# A nanobody against a phage minor tail protein

The target is a minor tail protein from unclassified Caudoviricetes.

Target sequence: MTITETPTYTVRAMADGMILSDLTGGDWESAKSAYAALERYYLNLPDASLATGVTLQLFTESTGYVEYEVTFA

Starting nanobody, numbered sequentially: QVQLQESGGGLVQPGGSLRLSCAASGSISLLRDVGWYRQAPGKQRELVAAINPLGITNYADSVKGRFTISRDNAKNTVYLQMNSLKPEDTAVYYCTAGGTYYNPNYWGQGTQVTVSS

Predicted structure:
């Protein structure tokens, strides 16, 4: 990575091969915060079965490297 | 499957207000980004507003300060409050859900908004 580029991150929720929610272009701290907030949101849905099979990821946009991931049961 | 039904369109004078509603079915606005697009005759569809499950919003520059997107998760409904309407806001307004900001997966049938004296 060159010193002139700042990496950007995506927080993405997916189920059944479809994107449910997609937050792109954030810096590391905003992406971490969004990931934690979405994780808590999906864990606390009124009907817990709604989130079954959702995968939530935080990944580095330039490389596709997945920094955080969870799949809800 | 997600089905989206818009309502609240109509005829209004310049400077007036309308509130659009989008009722979602299935498994639903609770899980997904939701947005509003519009298409005027002879023009391309354009993003008006979007809101994610956390309530983070984004607006087209042309509507900032005049339009407000919101969601009511208990009712599976998304709203677009449209204030200070101008003739340039005349279009068919579509509710959208899922996908990316630029490529939504699901689209409603649309509701006509006409701003004219």
């Amino acid at each position: 990575m060159t010193i002139t580029e700042t990496p950007t991150y995506t927080v993405r929720a997916m189920a059944d091969g479809m994107i449910l929610s997609d937050l792109t272009g954030g810096d590391w701290e905003s992406a971490k915060s969004a990931y934690a907030a979405l994780e808590r949101y999906y864990l606390n849905l009124p009907d817990a079965s709604l989130a079954t099979g959702v995968t939530l990821q935080l990944f580095t946009e330039s490389t596709g490297y997945v920094e955080y991931e969870v799949t809800f049961a | 499957q997600v089905q989206l039904q818009e309502s609240g369109g109509g005829l209004v004078q310049p400077g007036g207000s309308l509130r659009l509603s989008c009722a979602a079915s299935g498994s639903i606005s609770l899980l997904r980004d939701v947005g509003w697009y519009r298409q005027a005759p002879g023009k391309q569809r354009e993003l008006v507003a979007a809101i994610n499950p956390l309530g983070i919003t984004n607006y087209a520059d042309s509507v900032k300060g005049r339009f407000t997107i919101s969601r009511d998760n208990a009712k599976n409904t998304v709203y677009l409050q449209m204030n200070s309407l101008k003739p340039e806001d005349t279009a068919v307004y579509y509710c959208t859900a899922g996908g990316t900001y630029y490529n939504p997966n699901y689209w409603g049938q649309g509701t006509q908004v006409t701003v004219s004296s």

All structures and binding outcomes here are computational estimates, and none has been measured.

## CDR1 and its neighbouring loops

Step 1. Does the binder gain or lose affinity with Arg32Met/Pro53Ile?

Prediction: It gains affinity, and this pair becomes the running best. In CDR1, Met32 replaces a charged residue against the target's greasy Leu20. In CDR2, Ile53 keeps proline's contacts with target Ser21, Leu38 and Tyr41 and adds Tyr42, although binder Leu31 loses its backbone hydrogen bond to that tyrosine. Either substitution could be responsible.

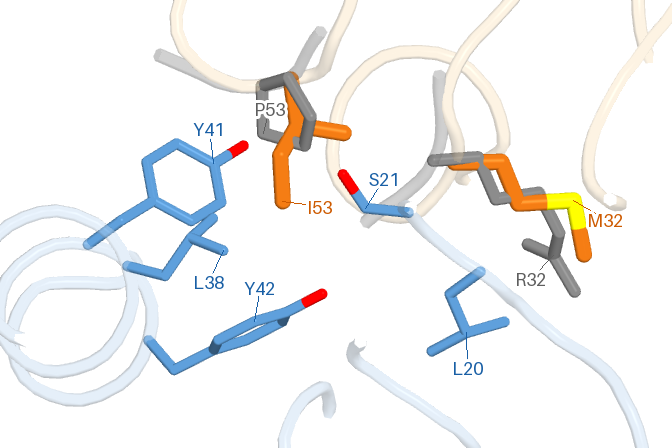
Arg32Met/Pro53Ile near target Leu20, Ser21, Leu38, Tyr41 and Tyr42, with old side chains gray, new ones orange and target residues blue. These views use one predicted model apiece and draw its polar contacts as dashes; some don't hold up in repeat predictions, and the text doesn't count them.

Step 2. Does Gly98Tyr/Tyr106Phe, in CDR3, compromise recognition of the target?

Prediction: Yes, severely. Gly98 only grazes target Ile19 and Leu20, whereas tyrosine rests against Leu20. Phe106 preserves the contact with target Met18. The contacts show no obvious damage, but a ring in place of glycine may distort the loop.

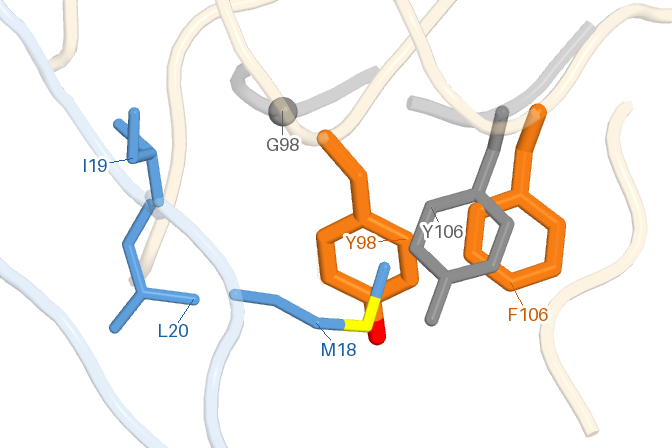
Gly98Tyr/Tyr106Phe beside target Met18, Ile19 and Leu20.

Step 3. Would Ser27Gly/Tyr102Phe be worth keeping for binding purposes?

Prediction: Not especially; binding barely changes, so both are left behind. Glycine gives up Ser27's contact from CDR1 to target Leu50, which appears dispensable. Neither ring at CDR3 position 102 engages the target consistently.

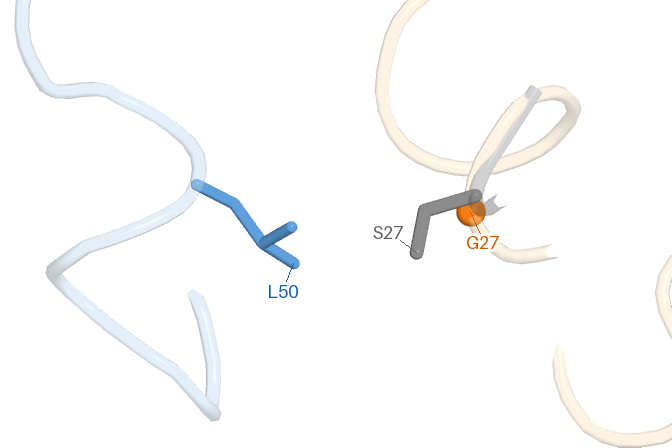
Ser27Gly near target Leu50.

## CDR2 and the loops on either side

Step 4. Does Leu54Ile make this binder stickier?

Prediction: No, it is about equally sticky, and leucine stays. Both isomers lie against Ala37 and Leu38 on the target's helix. Isoleucine loses touch with target Tyr41 at no evident cost.

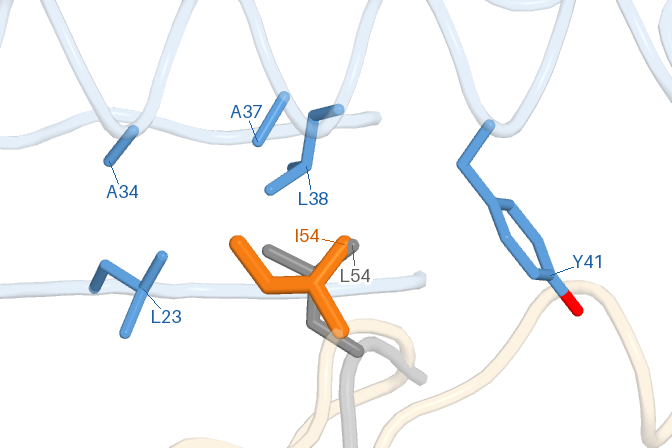
Leu54Ile among target Ala37, Leu38 and Tyr41.

Step 5. Compared with the running best, does Tyr101Leu gain or lose affinity?

Prediction: It gains affinity and is carried forward. Neither side chain at this CDR3 position makes a lasting contact with the target, so contacts cannot explain the result. An indirect effect on loop shape is possible.

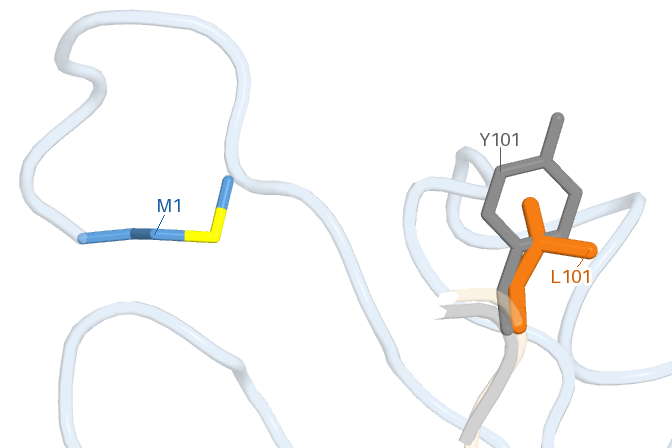
Tyr101Leu shown with target Met1.

Step 6. Is recognition compromised by Leu31Ile/Gly98Val?

Prediction: Yes, badly. In CDR1, Ile31 keeps the contact and backbone hydrogen bond with target Tyr42, but trades target Leu20 and Leu50 for Leu45. Val98, like glycine, only skims target Ile19 and Leu20, while binder Thr100 loses target Asp22. Either substitution may be costly, though replacing Gly98 is a feature shared with step 2.

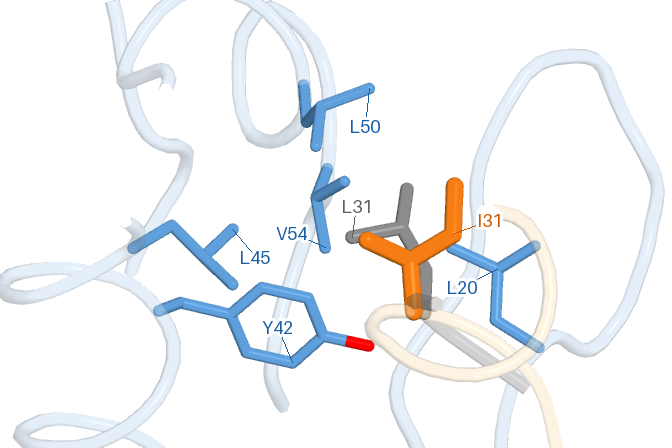
Leu31Ile among target Leu20, Tyr42, Leu45 and Leu50.

Step 7. If Ile56Met/Gly99Leu were adopted, would it be worth keeping?

Prediction: No, binding declines sharply. Met56 in CDR2 settles against target Leu23, which isoleucine only brushed. Leu99 in CDR3 retains the backbone hydrogen bond with target Ile19 and adds side-chain contact, but binder Thr100 again loses target Asp22. Replacing a flexible glycine may strain CDR3, though the pair leaves the cause uncertain.

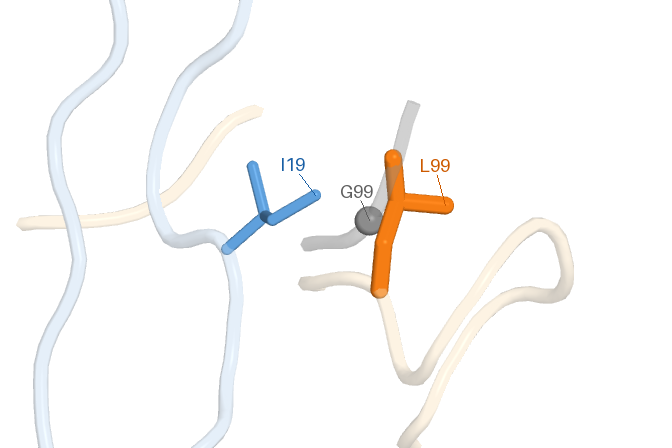
Gly99Leu beside target Ile19.

## CDR2 at the target's helix

Step 8. With Leu101 now in place, does Leu54Ile make the binder stickier?

Prediction: No, it is again about equally sticky. Isoleucine adds target Ala34 to leucine's contacts with Ala37 and Leu38. This nonpolar patch seems to accept either isomer, and the running best keeps leucine.

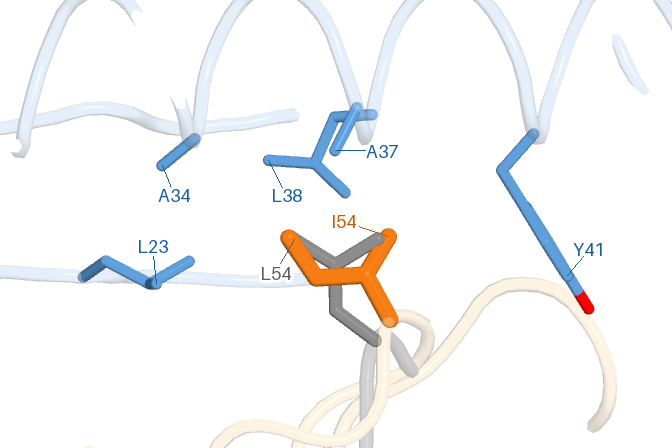
Leu54Ile facing target Ala34, Ala37 and Leu38.

Step 9. Does the Leu54Phe variant gain or lose affinity?

Prediction: It loses affinity. The ring keeps target Ala37 and Leu38 and also reaches Leu23 and Tyr41, but binder Leu31 loses target Leu50. In this background, the extra bulk may shift how the binder sits. Touching more residues need not mean fitting better.

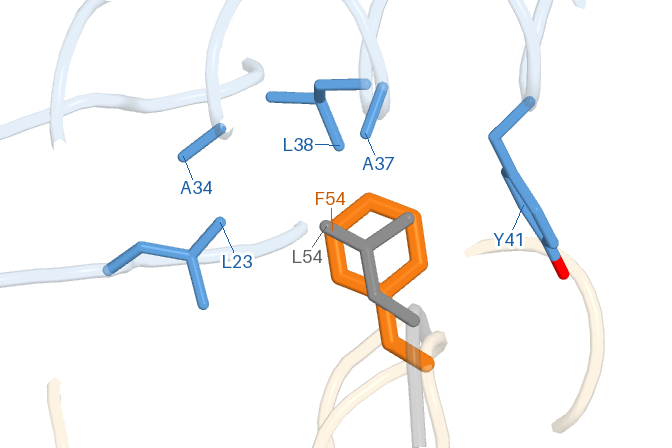
Leu54Phe among target Leu23, Ala37, Leu38 and Tyr41.

Step 10. Does Ile53Gln/Leu54Phe compromise recognition?

Prediction: Yes, recognition suffers. Polar Gln53 holds only target Leu38, giving up Ser21, Tyr41 and Tyr42, while Phe54 extends to target Leu23 and Ala34. Phenylalanine alone already sets the design back, so we cannot assume that glutamine causes the decline.

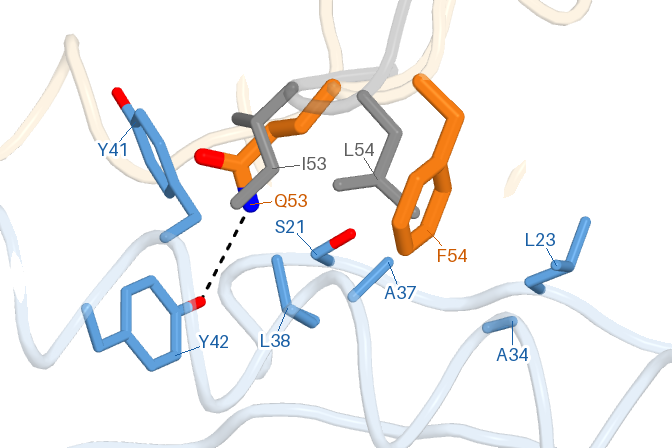
Ile53Gln/Leu54Phe near target Ser21, Leu23, Ala34, Leu38, Tyr41 and Tyr42.

## Along the target's strand

Step 11. Would Asn52Leu/Tyr106Pro be worth adopting?

Prediction: No, binding declines. In CDR2, Asn52 lightly touches target Ser21 and Leu23, and leucine makes firmer contact with Leu23. Pro106, however, abandons target Met18, while binder Leu31 and Thr100 lose target Leu50 and Asp22, respectively. Removing the ring from Met18 and constraining the CDR3 backbone may outweigh any gain.

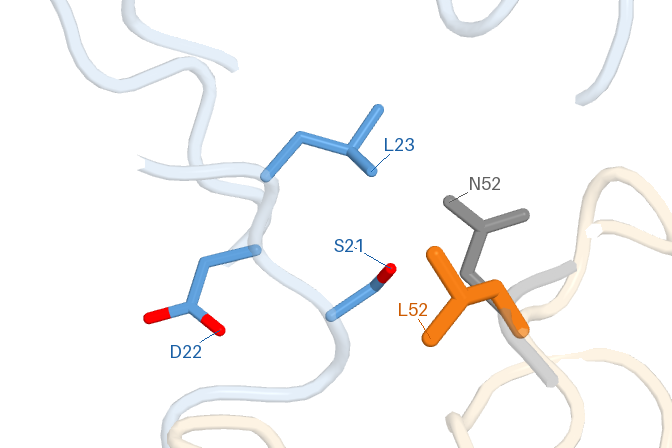
Asn52Leu beside target Ser21, Asp22 and Leu23.

Step 12. Does Gly98Arg make the binder stickier?

Prediction: No, much less sticky. Arginine lies against target Leu20, and binder Thr100 loses target Asp22. This time the substitution at 98 stands alone. Since designs with tyrosine, valine and arginine here all fall steeply, the position probably needs glycine's small size or backbone freedom.

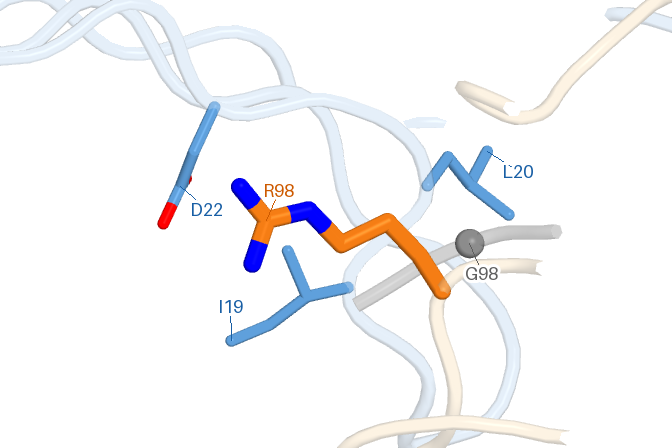
Gly98Arg near target Ile19, Leu20 and Asp22.

Step 13. Is affinity gained or lost with Asp33Asn/Leu54Asn?

Prediction: Much affinity is lost, and the complex cannot be modelled reliably. In the running best, Asp33 of CDR1 pairs backbone to backbone with target Leu20 and hydrogen-bonds to Ser21 and the backbone of Asp22. Asparagine swaps an acceptor oxygen for a donor group, which could upset that network. Asn54 also brings a polar group to target Ala37 and Leu38, so either change might be to blame.

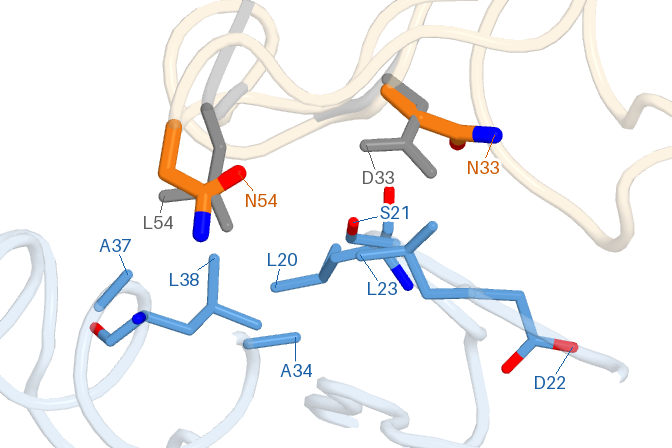
Asp33Asn/Leu54Asn with target Leu20, Ser21, Asp22, Ala37 and Leu38.

Step 14. Does Ile53Pro/Asn105Ile compromise recognition?

Prediction: No, recognition improves greatly, giving a new running best. The restored Pro53 keeps target Ser21, Leu38 and Tyr41 but releases Tyr42. In CDR3, Ile105 nestles against target Met18, which asparagine only grazed. Elsewhere, binder Met32 reaches target Met18, binder Ile56 meets target Leu23, and the binder's framework Asn73 hydrogen-bonds to target Tyr41. Nonpolar cover for Met18 and a stiffer CDR2 are both plausible causes, and neither is tested separately.

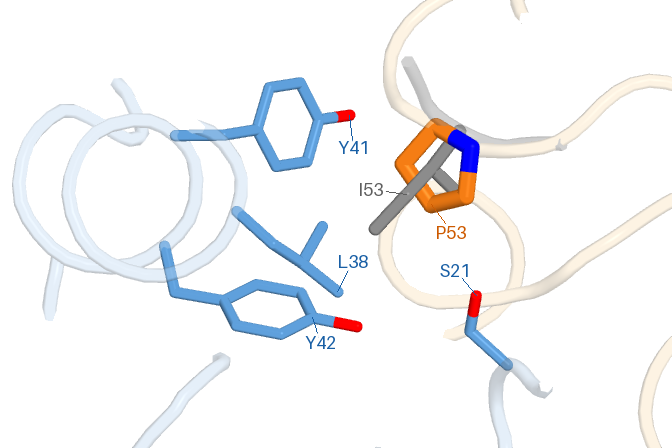
Ile53Pro against target Ser21, Leu38, Tyr41 and Tyr42.

## CDR1 and CDR2 around the target's tyrosines

Step 15. Would Leu31Phe/Pro53Ser be worth keeping?

Prediction: No, binding falls steeply. Phe31 keeps target Leu20 and Tyr42 and spreads to Leu45, Leu50, Ala51 and Val54, but the backbone hydrogen bond to Tyr42 disappears. Small, polar Ser53 hardly reaches target Ser21, Leu38 and Tyr41, where proline sat snugly. Either loss could matter.

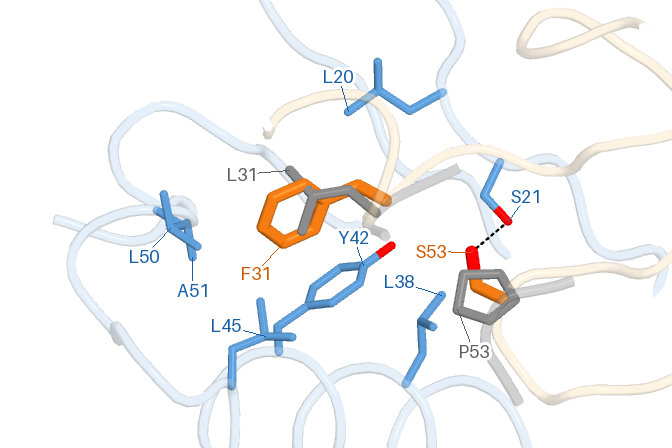
Leu31Phe/Pro53Ser among target Leu20, Ser21, Leu38, Tyr42, Leu45 and Leu50.

Step 16. Does Ser27Leu/Leu54Phe make the binder stickier?

Prediction: No, it is about equally sticky, and the running best stands. Leu27 meets target Leu50 as serine did, and Phe54 adds target Ala34 and Tyr41. Meanwhile, binder Met32 and Ile56 lose target Met18 and Leu23, respectively. Leu27 or the changed background may offset the cost that phenylalanine shows in step 9.

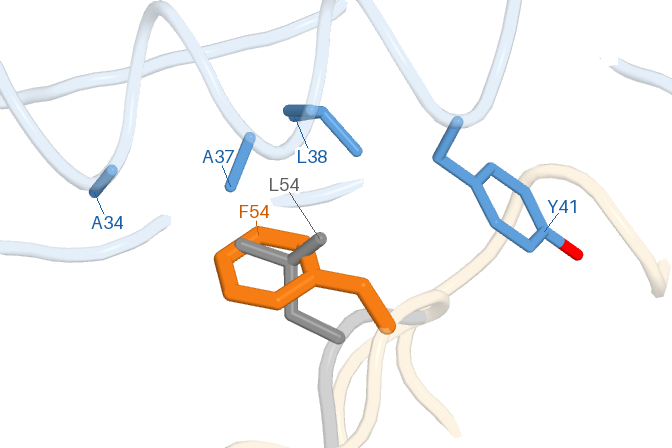
Leu54Phe facing target Ala34, Ala37, Leu38 and Tyr41.

Step 17. Does the Leu30Ile/Met32Asn variant gain or lose affinity?

Prediction: It loses affinity. In CDR1, Ile30 preserves the backbone hydrogen bond to target Tyr41 and adds contact with Leu45 and Pro46. Asn32 keeps target Leu20 but loses Met18, and binder Leu31 slips off Leu20. A short polar side chain probably suits this greasy patch poorly, though Ile30 may contribute.

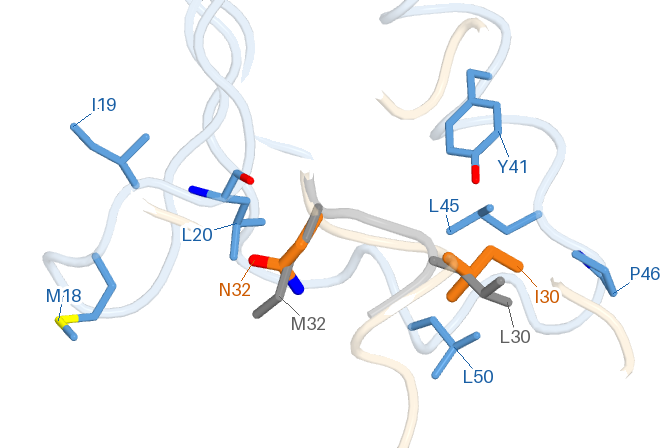
Leu30Ile/Met32Asn near target Met18, Leu20, Tyr41, Leu45 and Pro46.

## What the target wants from a binder

The overall best is the design from step 14, carrying Arg32Met/Tyr101Leu/Asn105Ile. Its interface is modelled with confidence, and it is predicted to bind far better than the starting nanobody.

Its sequence: QVQLQESGGGLVQPGGSLRLSCAASGSISLLMDVGWYRQAPGKQRELVAAINPLGITNYADSVKGRFTISRDNAKNTVYLQMNSLKPEDTAVYYCTAGGTLYNPIYWGQGTQVTVSS

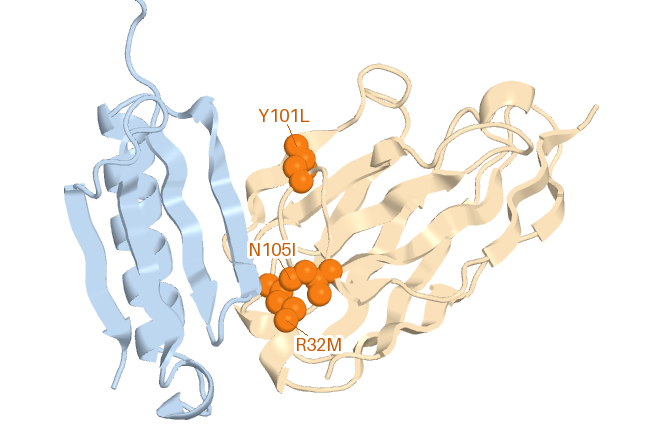
The whole final complex, with the target pale blue, the binder pale orange and side chains that differ from the start as orange spheres.

Along the target's strand, the predictions favor hydrogen bonds flanked by nonpolar contact. Binder Asp33 bonds to target Leu20, Ser21 and Asp22, and the backbone of binder Gly99 pairs with target Ile19. The binder's Met32, Ile105 and Tyr106 cover target Met18, while its Leu31 and Met32 meet target Leu20.

At the target's helix, they favor compact nonpolar side chains: proline at binder position 53, and leucine or isoleucine at 54, against target Ala37, Leu38 and Tyr41. The backbones of binder Leu30 and Leu31 bond to target Tyr41 and Tyr42, respectively. Leucine is also favored at binder position 101, for reasons the contacts do not reveal.

The clearest thing to avoid is replacing binder Gly98. Paired substitutions also argue, less firmly, against changing the binder's Leu31, Asp33 or Gly99, and against proline at 106 or short polar residues at 32, 53 and 54. Extra bulk that merely reaches more of the target brings no dependable gain in predicted binding.